Designing a minibinder against an Spx/MgsR family regulator

The target was an Spx/MgsR family transcriptional regulator from Sphingomonadales, or possibly one domain of it. Its binding site spanned helices and adjoining loops, where small residues such as glycine, alanine, serine and threonine lay among charged, mostly basic side chains. All structures and effects on binding described here came from computational prediction, and none from a laboratory measurement.

Target sequence: MLTLHGIPNCDTVKKARTWLAAAGIEARFHDFRKDGVPEALDDWVTALGWEVLLNRAGTSFRALPEAERTGLDAGRALALMRTAPAMIKRPVLCGTSGGGRPVLQVSFKPENWAAALAD

Starting binder sequence: SLPGESVGEMNRRLGRILEQVMAAKGPEEILRILKGERLYVILELAQVFDDALAISKEKAKQFLEAVKELFKNDPGNPAAQKLIRIMEELVQ

Backbone model:
């Protein structure tokens, strides 16, 4: 089972949902705000690093006070993402492919997703 | 977040505030909605316009005007000035 995580009105999340549907790939949707930030976020940070998951390029992070943006580590990055879900990079595709392979993809990149989901 | 507010309660309140902002008729009404909100709430709302630029550039401009008015008497607030500059670039 694959789960696509994100925020439903985000342009890149919409693109990912459209791509999955066109490819005939079934995935559940997890809304970071409505359904909550999943406990799996800790596991993603452990697997990929907080730098991969924290959206530092977006408006909400860039406008934070400097004290909140500096001296970051995994613990502080997790706290930011759980308090402000818009600071989580999206979409995140996580689960198991049709061929049984583990999947964890952060940000929508069609070539990477096609390779990860090739069964 | 408000004192004693869970993350879930905060997210529902953000949803209501966003609906009010999108329905507002201009920056004066948006200012009234934002008055008393903490900075992180304002930042989370601003991210909506970054996430979905195709929704309404005009509403983003109204939001920016409201934020400028909200902080007009605090021109030395570095976080507010940073937000304003980022949003000015966003709505170009």
């Amino acid at each position: 089972m694959l789960t696509l995580h994100g925020i439903p009105n985000c342009d890149t999340v919409k693109k990912a949902r459209t791509w999955l549907a066109a490819a005939g790939i079934e995935a559940r949707f997890h809304d970071f705000r409505k359904d909550g930030v999943p406990e799996a976020l800790d596991d993603w940070v452990t697997a990929l690093g907080w730098e991969v998951l924290l959206n530092r390029a977006g408006t909400s992070f860039r406008a934070l006070p400097e004290a909140e943006r500096t001296g970051l580590d995994a613990g502080r990055a997790l706290a930011l993402m759980r308090t402000a879900p818009a600071m989580i990079k999206r979409p995140v595709l996580c689960g198991t492919s049709g061929g049984g392979r583990p999947v964890l993809q952060v940000s929508f990149k069609p070539e990477n997703w096609a390779a990860a989901l090739a069964d | 977040s408000l004192p004693g507010e869970s993350v879930g309660e905060m997210n529902r309140r953000l949803g209501r505030i966003l609906e009010q902002v999108m329905a507002a008729k201009g920056p004066e009404e948006i200012l009234r909605i934002l008055k008393g909100e903490r900075l992180y709430v304002i930042l989370e709302l601003a991210q909506v316009f970054d996430d979905a630029l195709a929704i309404s550039k005009e509403k983003a401009k109204q939001f920016l005007e409201a934020v400028k008015e909200l902080f007009k008497n605090d021109p030395g607030n570095p976080a507010a000035q940073k937000l304003i500059r980022i949003m000015e670039e966003l709505v170009q």

The 92-residue binder met the target mainly through helix 3, supported by helices 1 and 5. It served as the first working design, and each trial altered the best design found up to that point. Changed residues always belong to the binder, and the residues they touch belong to the target.

Trial 1 put arginine in place of Met10, a helix 1 residue that only grazed the target's Thr83. The change was computed to be favorable and entered the working design. Arg10 formed a hydrogen bond to the backbone of Thr83, while the binder's Leu18 and Met22 settled against the target's Asn9. Arginine probably helped by offering a backbone carbonyl the donor that methionine lacks.

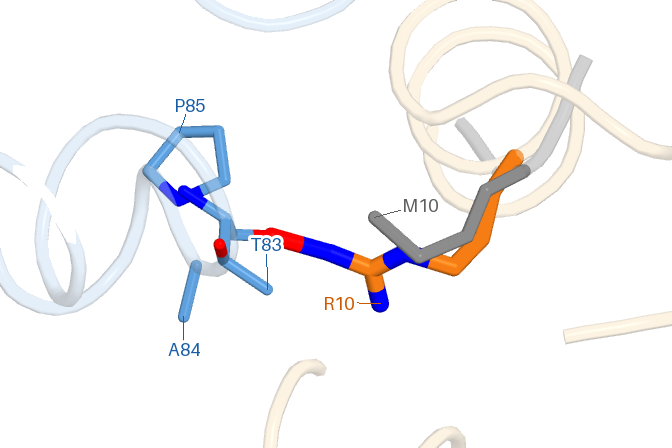
Arginine (orange) in place of Met10 (gray), with the target's Thr83, Ala84 and Pro85 in blue. Here and below, any dashes link polar atoms that lie close in one sampled model; some don't hold up in repeat predictions, and the text doesn't count them.

Trial 2 put leucine in place of Ile86, which rested on the target's Thr59, Arg62 and Ala63 from helix 5. This variant was predicted to bind more weakly and was set aside. Leu86 kept Arg62 and Ala63 but lost Thr59, suggesting that the position of the branch mattered even at equal size.

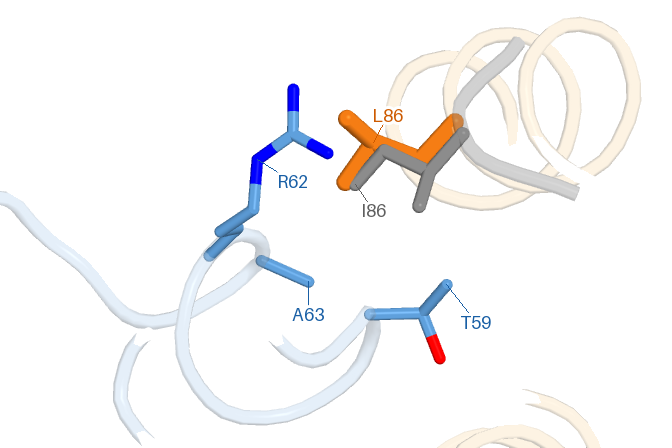
Leucine in place of Ile86, beside the target's Thr59, Arg62 and Ala63.

In trial 3, tryptophan stood in place of Asp50 on helix 3. The aspartate had lain against the target's Gly58 and Thr59, hydrogen bonding to the threonine's backbone and side chain. The change was predicted to be strongly deleterious, and no reliable bound arrangement emerged. A bulky indole presumably could neither fit there nor accept those bonds.

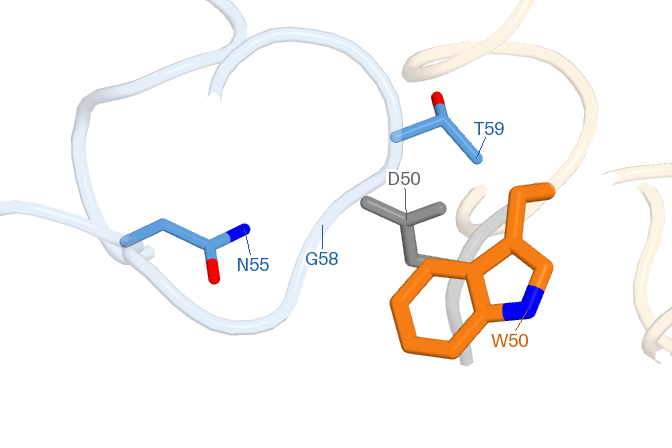
Tryptophan in place of Asp50, with the target's Asn55, Gly58 and Thr59.

Trial 4 tested phenylalanine in place of Lys82. This helix 5 lysine bonded to the backbone of the target's Arg62 and touched Ala63, though it sat near the like charge of Arg69. The change was computed to be highly unfavorable, leaving the binder's position uncertain. The lysine's hydrogen bond may have been worth more than any relief from repulsion.

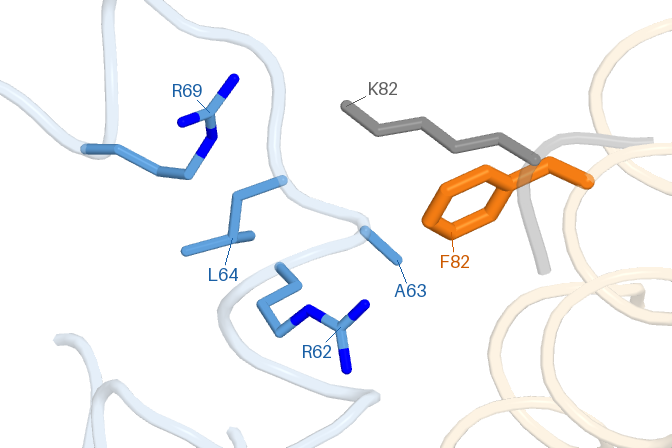
Phenylalanine in place of Lys82, near the target's Arg62, Ala63 and Arg69.

Trial 5 put lysine in place of Ser56, a loop residue whose backbone and hydroxyl both hydrogen bonded to the target's Asp11. This was predicted to be very harmful, and the binder could not be placed with confidence. Although lysine complements aspartate in charge, it probably could not reproduce serine's short-range geometry.

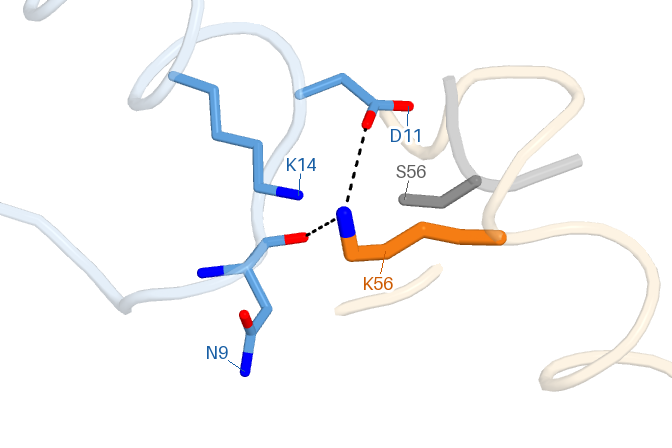
Lysine in place of Ser56, with the target's Asn9, Asp11 and Lys14.

Valine in place of Leu83 made up trial 6. The leucine, on helix 5, had only brushed the target's Thr59. Weaker binding was predicted. Val83 instead brushed Ala63, and the binder's Leu18 and Met22 left the target's Asn9. Such light contact explained little, though a shorter side chain may have altered how the binder's helices packed together.

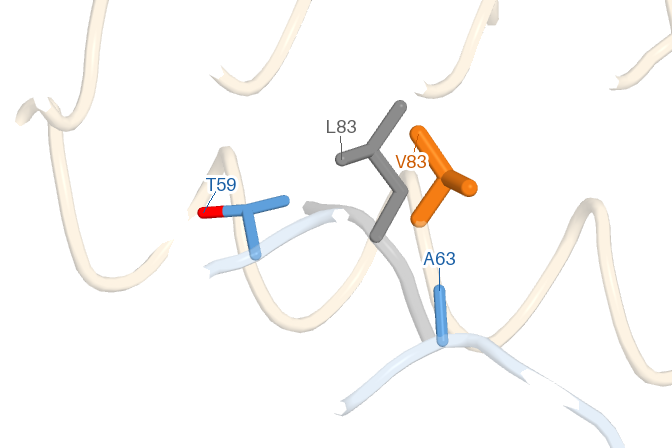
Valine in place of Leu83, beside the target's Thr59 and Ala63.

Trial 7 combined serine in place of Arg12 with serine in place of Asp50. Arg12, on helix 1, had leaned on the target's Lys34, while Asp50 held Gly58 and Thr59. The pair was predicted to be strongly deleterious and gave no dependable complex. Neither change could be blamed alone, although losing the aspartate's hydrogen bonds would fit with trial 3.

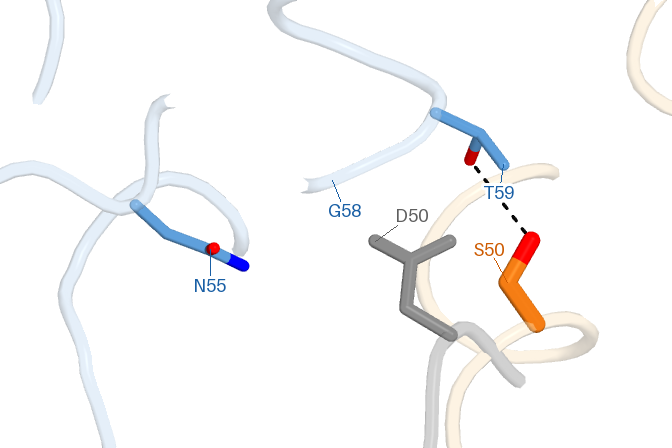
Serine in place of Asp50, with the target's Asn55, Gly58 and Thr59.

Trial 8 put threonine in place of Gln47. From helix 3, the glutamine touched the target's Gly58, Ser60, Ala86 and Met87, hydrogen bonded to Ser60 and Ala86, and bonded to Arg90 through its own backbone. The change was computed to be highly unfavorable, with no trustworthy placement of the binder. Short, branched threonine probably could not span this part of the site.

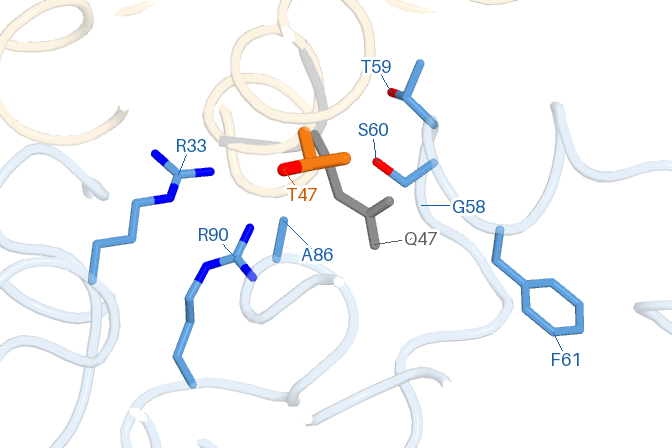
Threonine in place of Gln47, among the target's Gly58, Ser60, Ala86 and Arg90.

Trial 9 paired glutamine in place of Glu44 with isoleucine in place of Leu90. Glu44, on helix 3, formed a salt bridge with the target's Arg33 and touched Ala84, while Leu90, on helix 5, skimmed Thr59. Together the changes were predicted to be neutral, and neither was kept. Gln44 lost the salt bridge but retained a backbone bond to Arg33 and the Ala84 contact, and Ile90 still skimmed Thr59. The bridge seemed dispensable, unless other adjustments offset its loss.

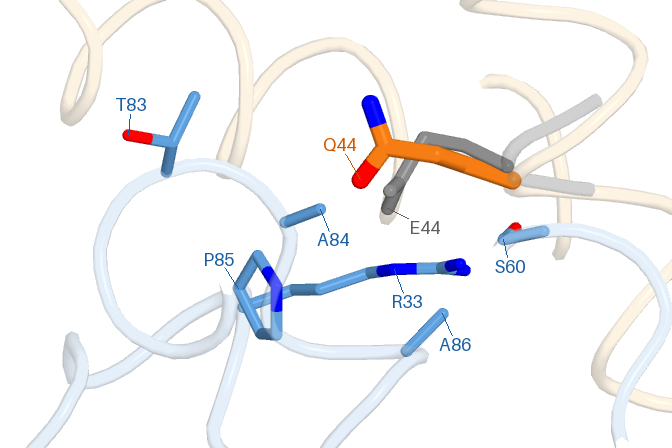
Glutamine in place of Glu44, near the target's Arg33, Ala84 and Ala86.

Trial 10 put glutamate in place of Gln47, whose amide linked the target's Ser60 and Ala86. The variant was predicted to bind more weakly. Glu47 gained a salt bridge with Arg90 and hydrogen bonded to Asn55, Thr59 and Ser60, but lost the bond to the Ala86 backbone. The cost of stripping water from a carboxylate may have outweighed its new partners.

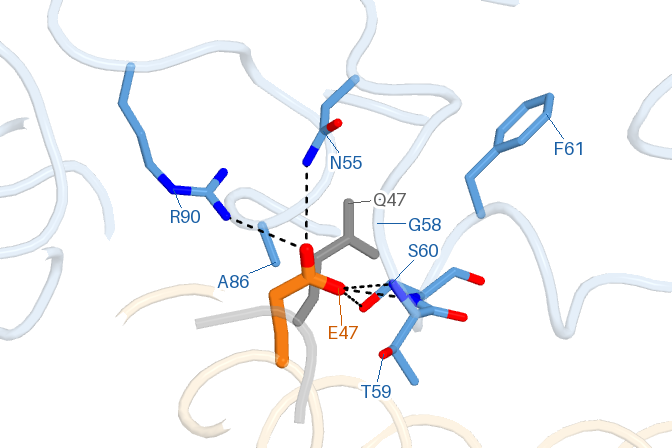
Glutamate in place of Gln47, among the target's Asn55, Ser60, Ala86 and Arg90.

In trial 11, glutamate went in place of Arg12, which lay against the target's Lys34. The charge reversal was computed to be unfavorable. Glu12 found no lasting partner, and the binder's Asn11, Leu18 and Met22 also lost contacts. Arginine's long side chain had perhaps helped to seat helix 1.

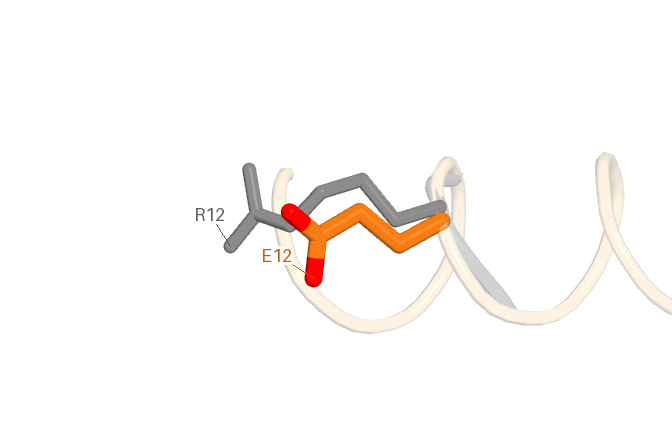
Glutamate in place of Arg12, with the old binder overlaid on the new pose and no target residue near enough to draw.

Trial 12 tried valine in place of Arg10, the residue bonded to the backbone of the target's Thr83. This was predicted to be harmful. Val10 made no persistent contact with the target, supporting the idea that the position benefited from both reach and a hydrogen bond donor.

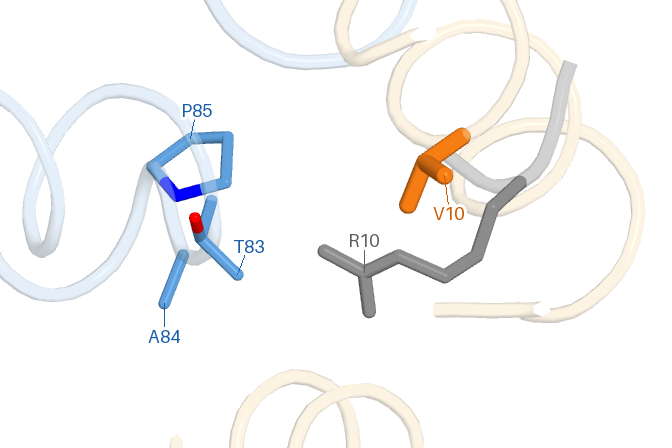
Valine in place of Arg10, with the target's Thr83, Ala84 and Pro85.

Trial 13 put phenylalanine in place of Leu90, which scarcely reached the target's Thr59. Much weaker binding was predicted, and no convincing complex formed. The faint original contact did not account for so large an effect, though the ring may have crowded the interface or the binder's own fold.

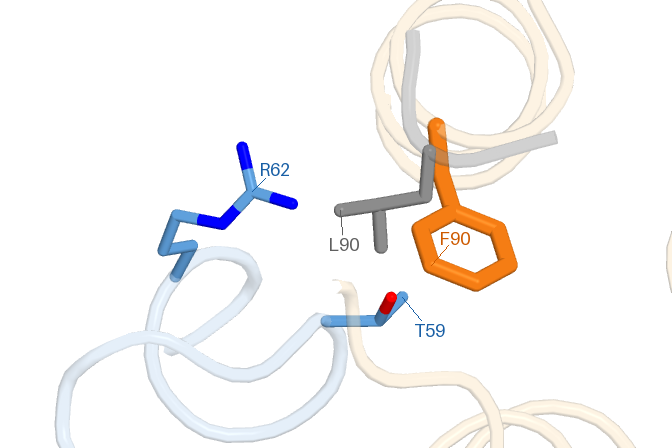
Phenylalanine in place of Leu90, beside the target's Thr59 and Arg62.

Trial 14 joined methionine in place of Leu43 with glutamate in place of Gln47, both on helix 3. Leu43 touched the target's Ala63 and bonded through its backbone to Ser60, while Gln47 spanned Ser60 and Ala86. The combination was predicted to be severely deleterious, and its bound arrangement was unresolved. Glutamate alone had done less harm, so methionine probably added to the damage in this setting.

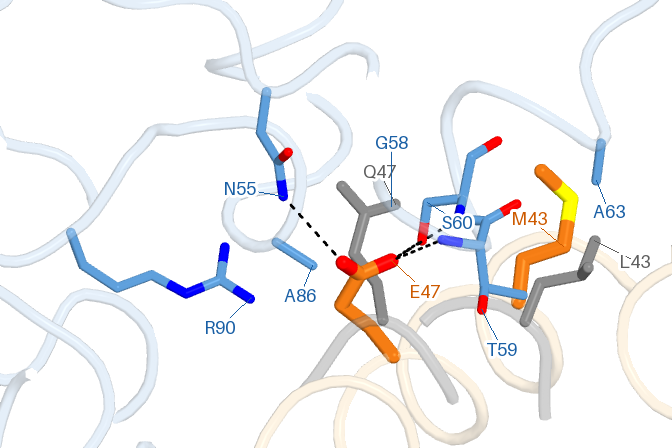
Methionine in place of Leu43 and glutamate in place of Gln47, with the target's Ser60, Ala63, Ala86 and Arg90.

Trial 15 put histidine in place of Leu53, a helix 3 residue in glancing contact with the target's Asp11. Predicted to be beneficial, the change joined Arg10 in the working design. His53 hydrogen bonded to Asp11 through both backbone and side chain. A polar ring able to donate a hydrogen bond likely suited the carboxylate better than a hydrocarbon did.

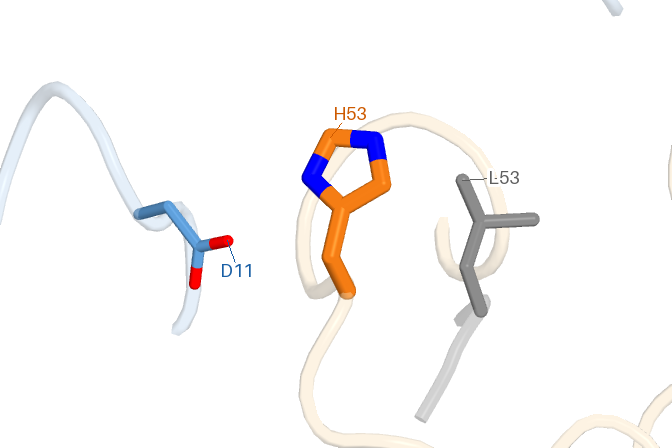
Histidine in place of Leu53 beside the target's Asp11, with the old binder overlaid on the new pose.

Trial 16 tested serine in place of Gly26, in a loop with no lasting hold on the target. The change was predicted to be harmless but brought no gain and was not kept. Ser26 also stayed clear of the target, which probably explained the indifference.

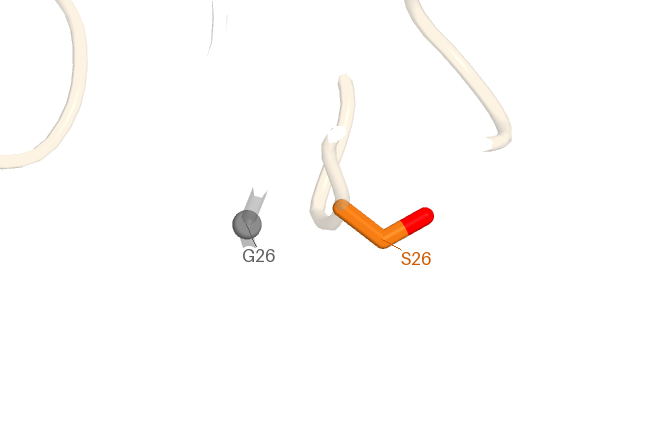
Serine in place of Gly26, with no target residue near enough to draw.

Trial 17 put glutamate in place of Leu90, which by then had no stable contact with the target. It was computed to be highly unfavorable. Glu90 nevertheless formed a hydrogen bond to Thr59 and a salt bridge with Arg62, while the binder's Arg10 and Leu43 lost some packing. These contacts explained the result poorly. Taken with the isoleucine and phenylalanine variants, it suggested a need for a medium-sized aliphatic residue, perhaps to support the fold.

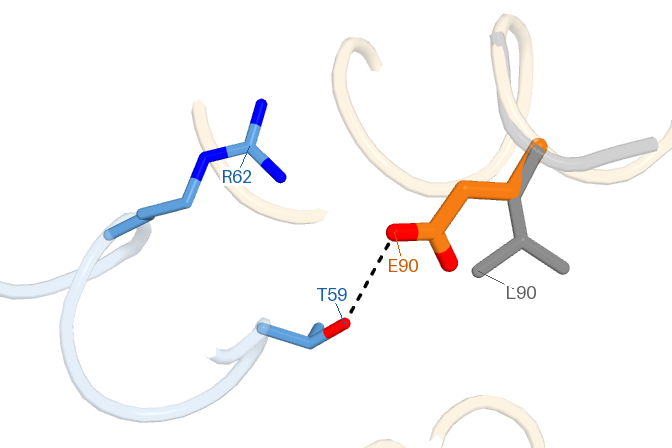
Glutamate in place of Leu90, beside the target's Thr59 and Arg62.

In trial 18, methionine stood in place of Gln47. In this working design the glutamine touched the target's Gly58 and Ala86 and hydrogen bonded to Thr59 and Ser60. The variant was predicted to bind more weakly and was set aside. Met47 lay against Gly58, Thr59, Ser60, Ala86 and Met87, and its backbone bonded to Arg90. Broader packing apparently did not repay the loss of the amide's hydrogen bonds.

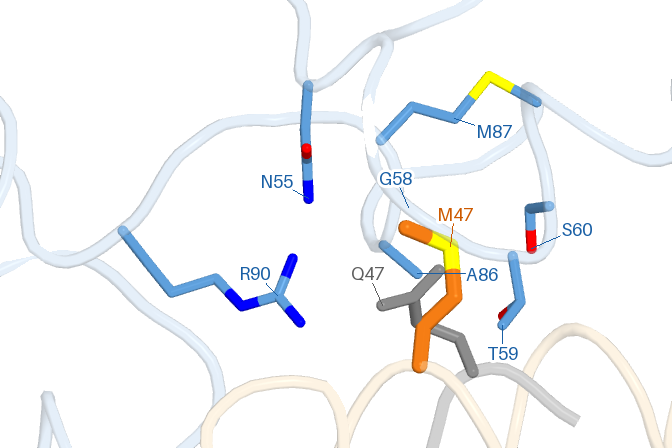
Methionine in place of Gln47, among the target's Gly58, Thr59, Ser60, Ala86 and Met87.

Trial 19 combined methionine in place of Gln47 with methionine in place of Ile55. Gln47 held its bonds to the target's Thr59 and Ser60, whereas Ile55, at the end of helix 3, had no consistent partner. The pair was predicted to bind much more tightly, and both changes were kept. The binder shifted on the target, with Met47 resting on Ala84 and Ala86 and Met55 on Asn9 and Cys10. The binder's Ala46 moved against the target's Thr59 and Ser60. Since Met47 alone had been unfavorable, adding Met55 made the difference, perhaps by anchoring a pose that suited both flexible, nonpolar side chains. Met55 was never tried alone, so whether it needed Met47 remained unknown.

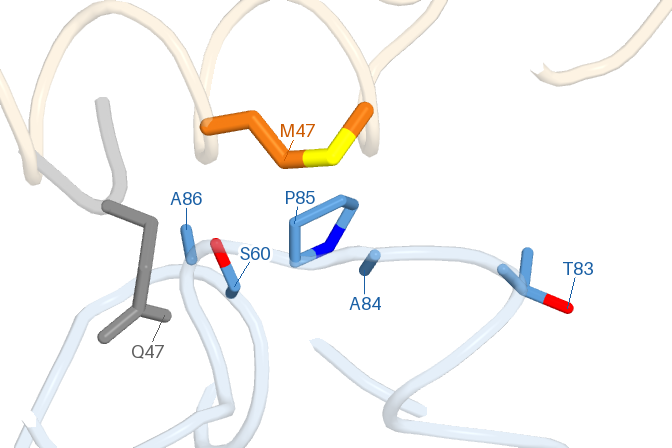
Methionine in place of Gln47 near the target's Ser60, Ala84 and Ala86, with the old binder overlaid on the new pose.

The design from trial 19 was the best overall, carrying Arg10, Met47, His53 and Met55. Its interface was modelled with confidence, and it was predicted to bind far more tightly than the starting design.

Final binder sequence: SLPGESVGERNRRLGRILEQVMAAKGPEEILRILKGERLYVILELAMVFDDAHAMSKEKAKQFLEAVKELFKNDPGNPAAQKLIRIMEELVQ

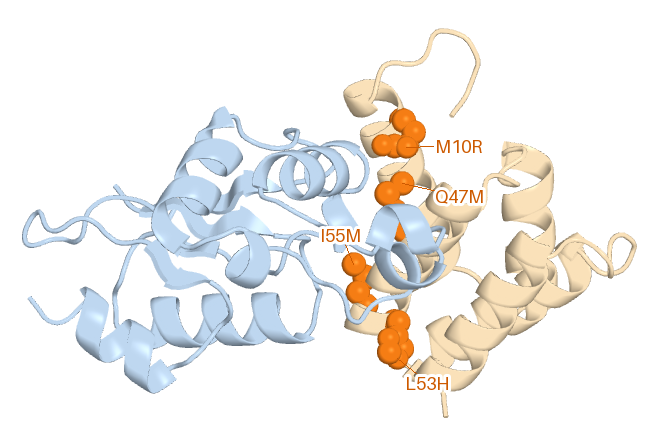
The whole final complex, with the target in pale blue, the binder in pale orange and the side chains that differ from the start as orange spheres.

The predictions favored a binder whose helix 3 carried the interface. At its center, Asp50 supplied a compact hydrogen bond acceptor for the target's Thr59 and Ser60, and neighboring Asp51, which was never varied, paired with the target's Arg33 and Arg90. Position 47 favored a long, uncharged side chain: glutamine in the earlier pose, or methionine when Met55 also reached the target's Asn9 and Cys10. Near the target's Asp11, histidine at 53 and serine at 56 were preferred when tested, although neither held that contact after the pose shifted.

On the flanks, the predictions favored arginine at binder position 10 to reach the target's Thr83 backbone, arginine over glutamate at 12, and lysine over phenylalanine at 82. Helix 5 also did best with closely fitted aliphatic residues, namely leucine at 83, isoleucine at 86, and leucine or possibly isoleucine at 90. The changes to avoid were aromatic rings at 50, 82 and 90, short branched residues at 10, 47 and 83, and new charges at 47, 56 and 90, which were computed to be unfavorable even with an opposite charge nearby on the target.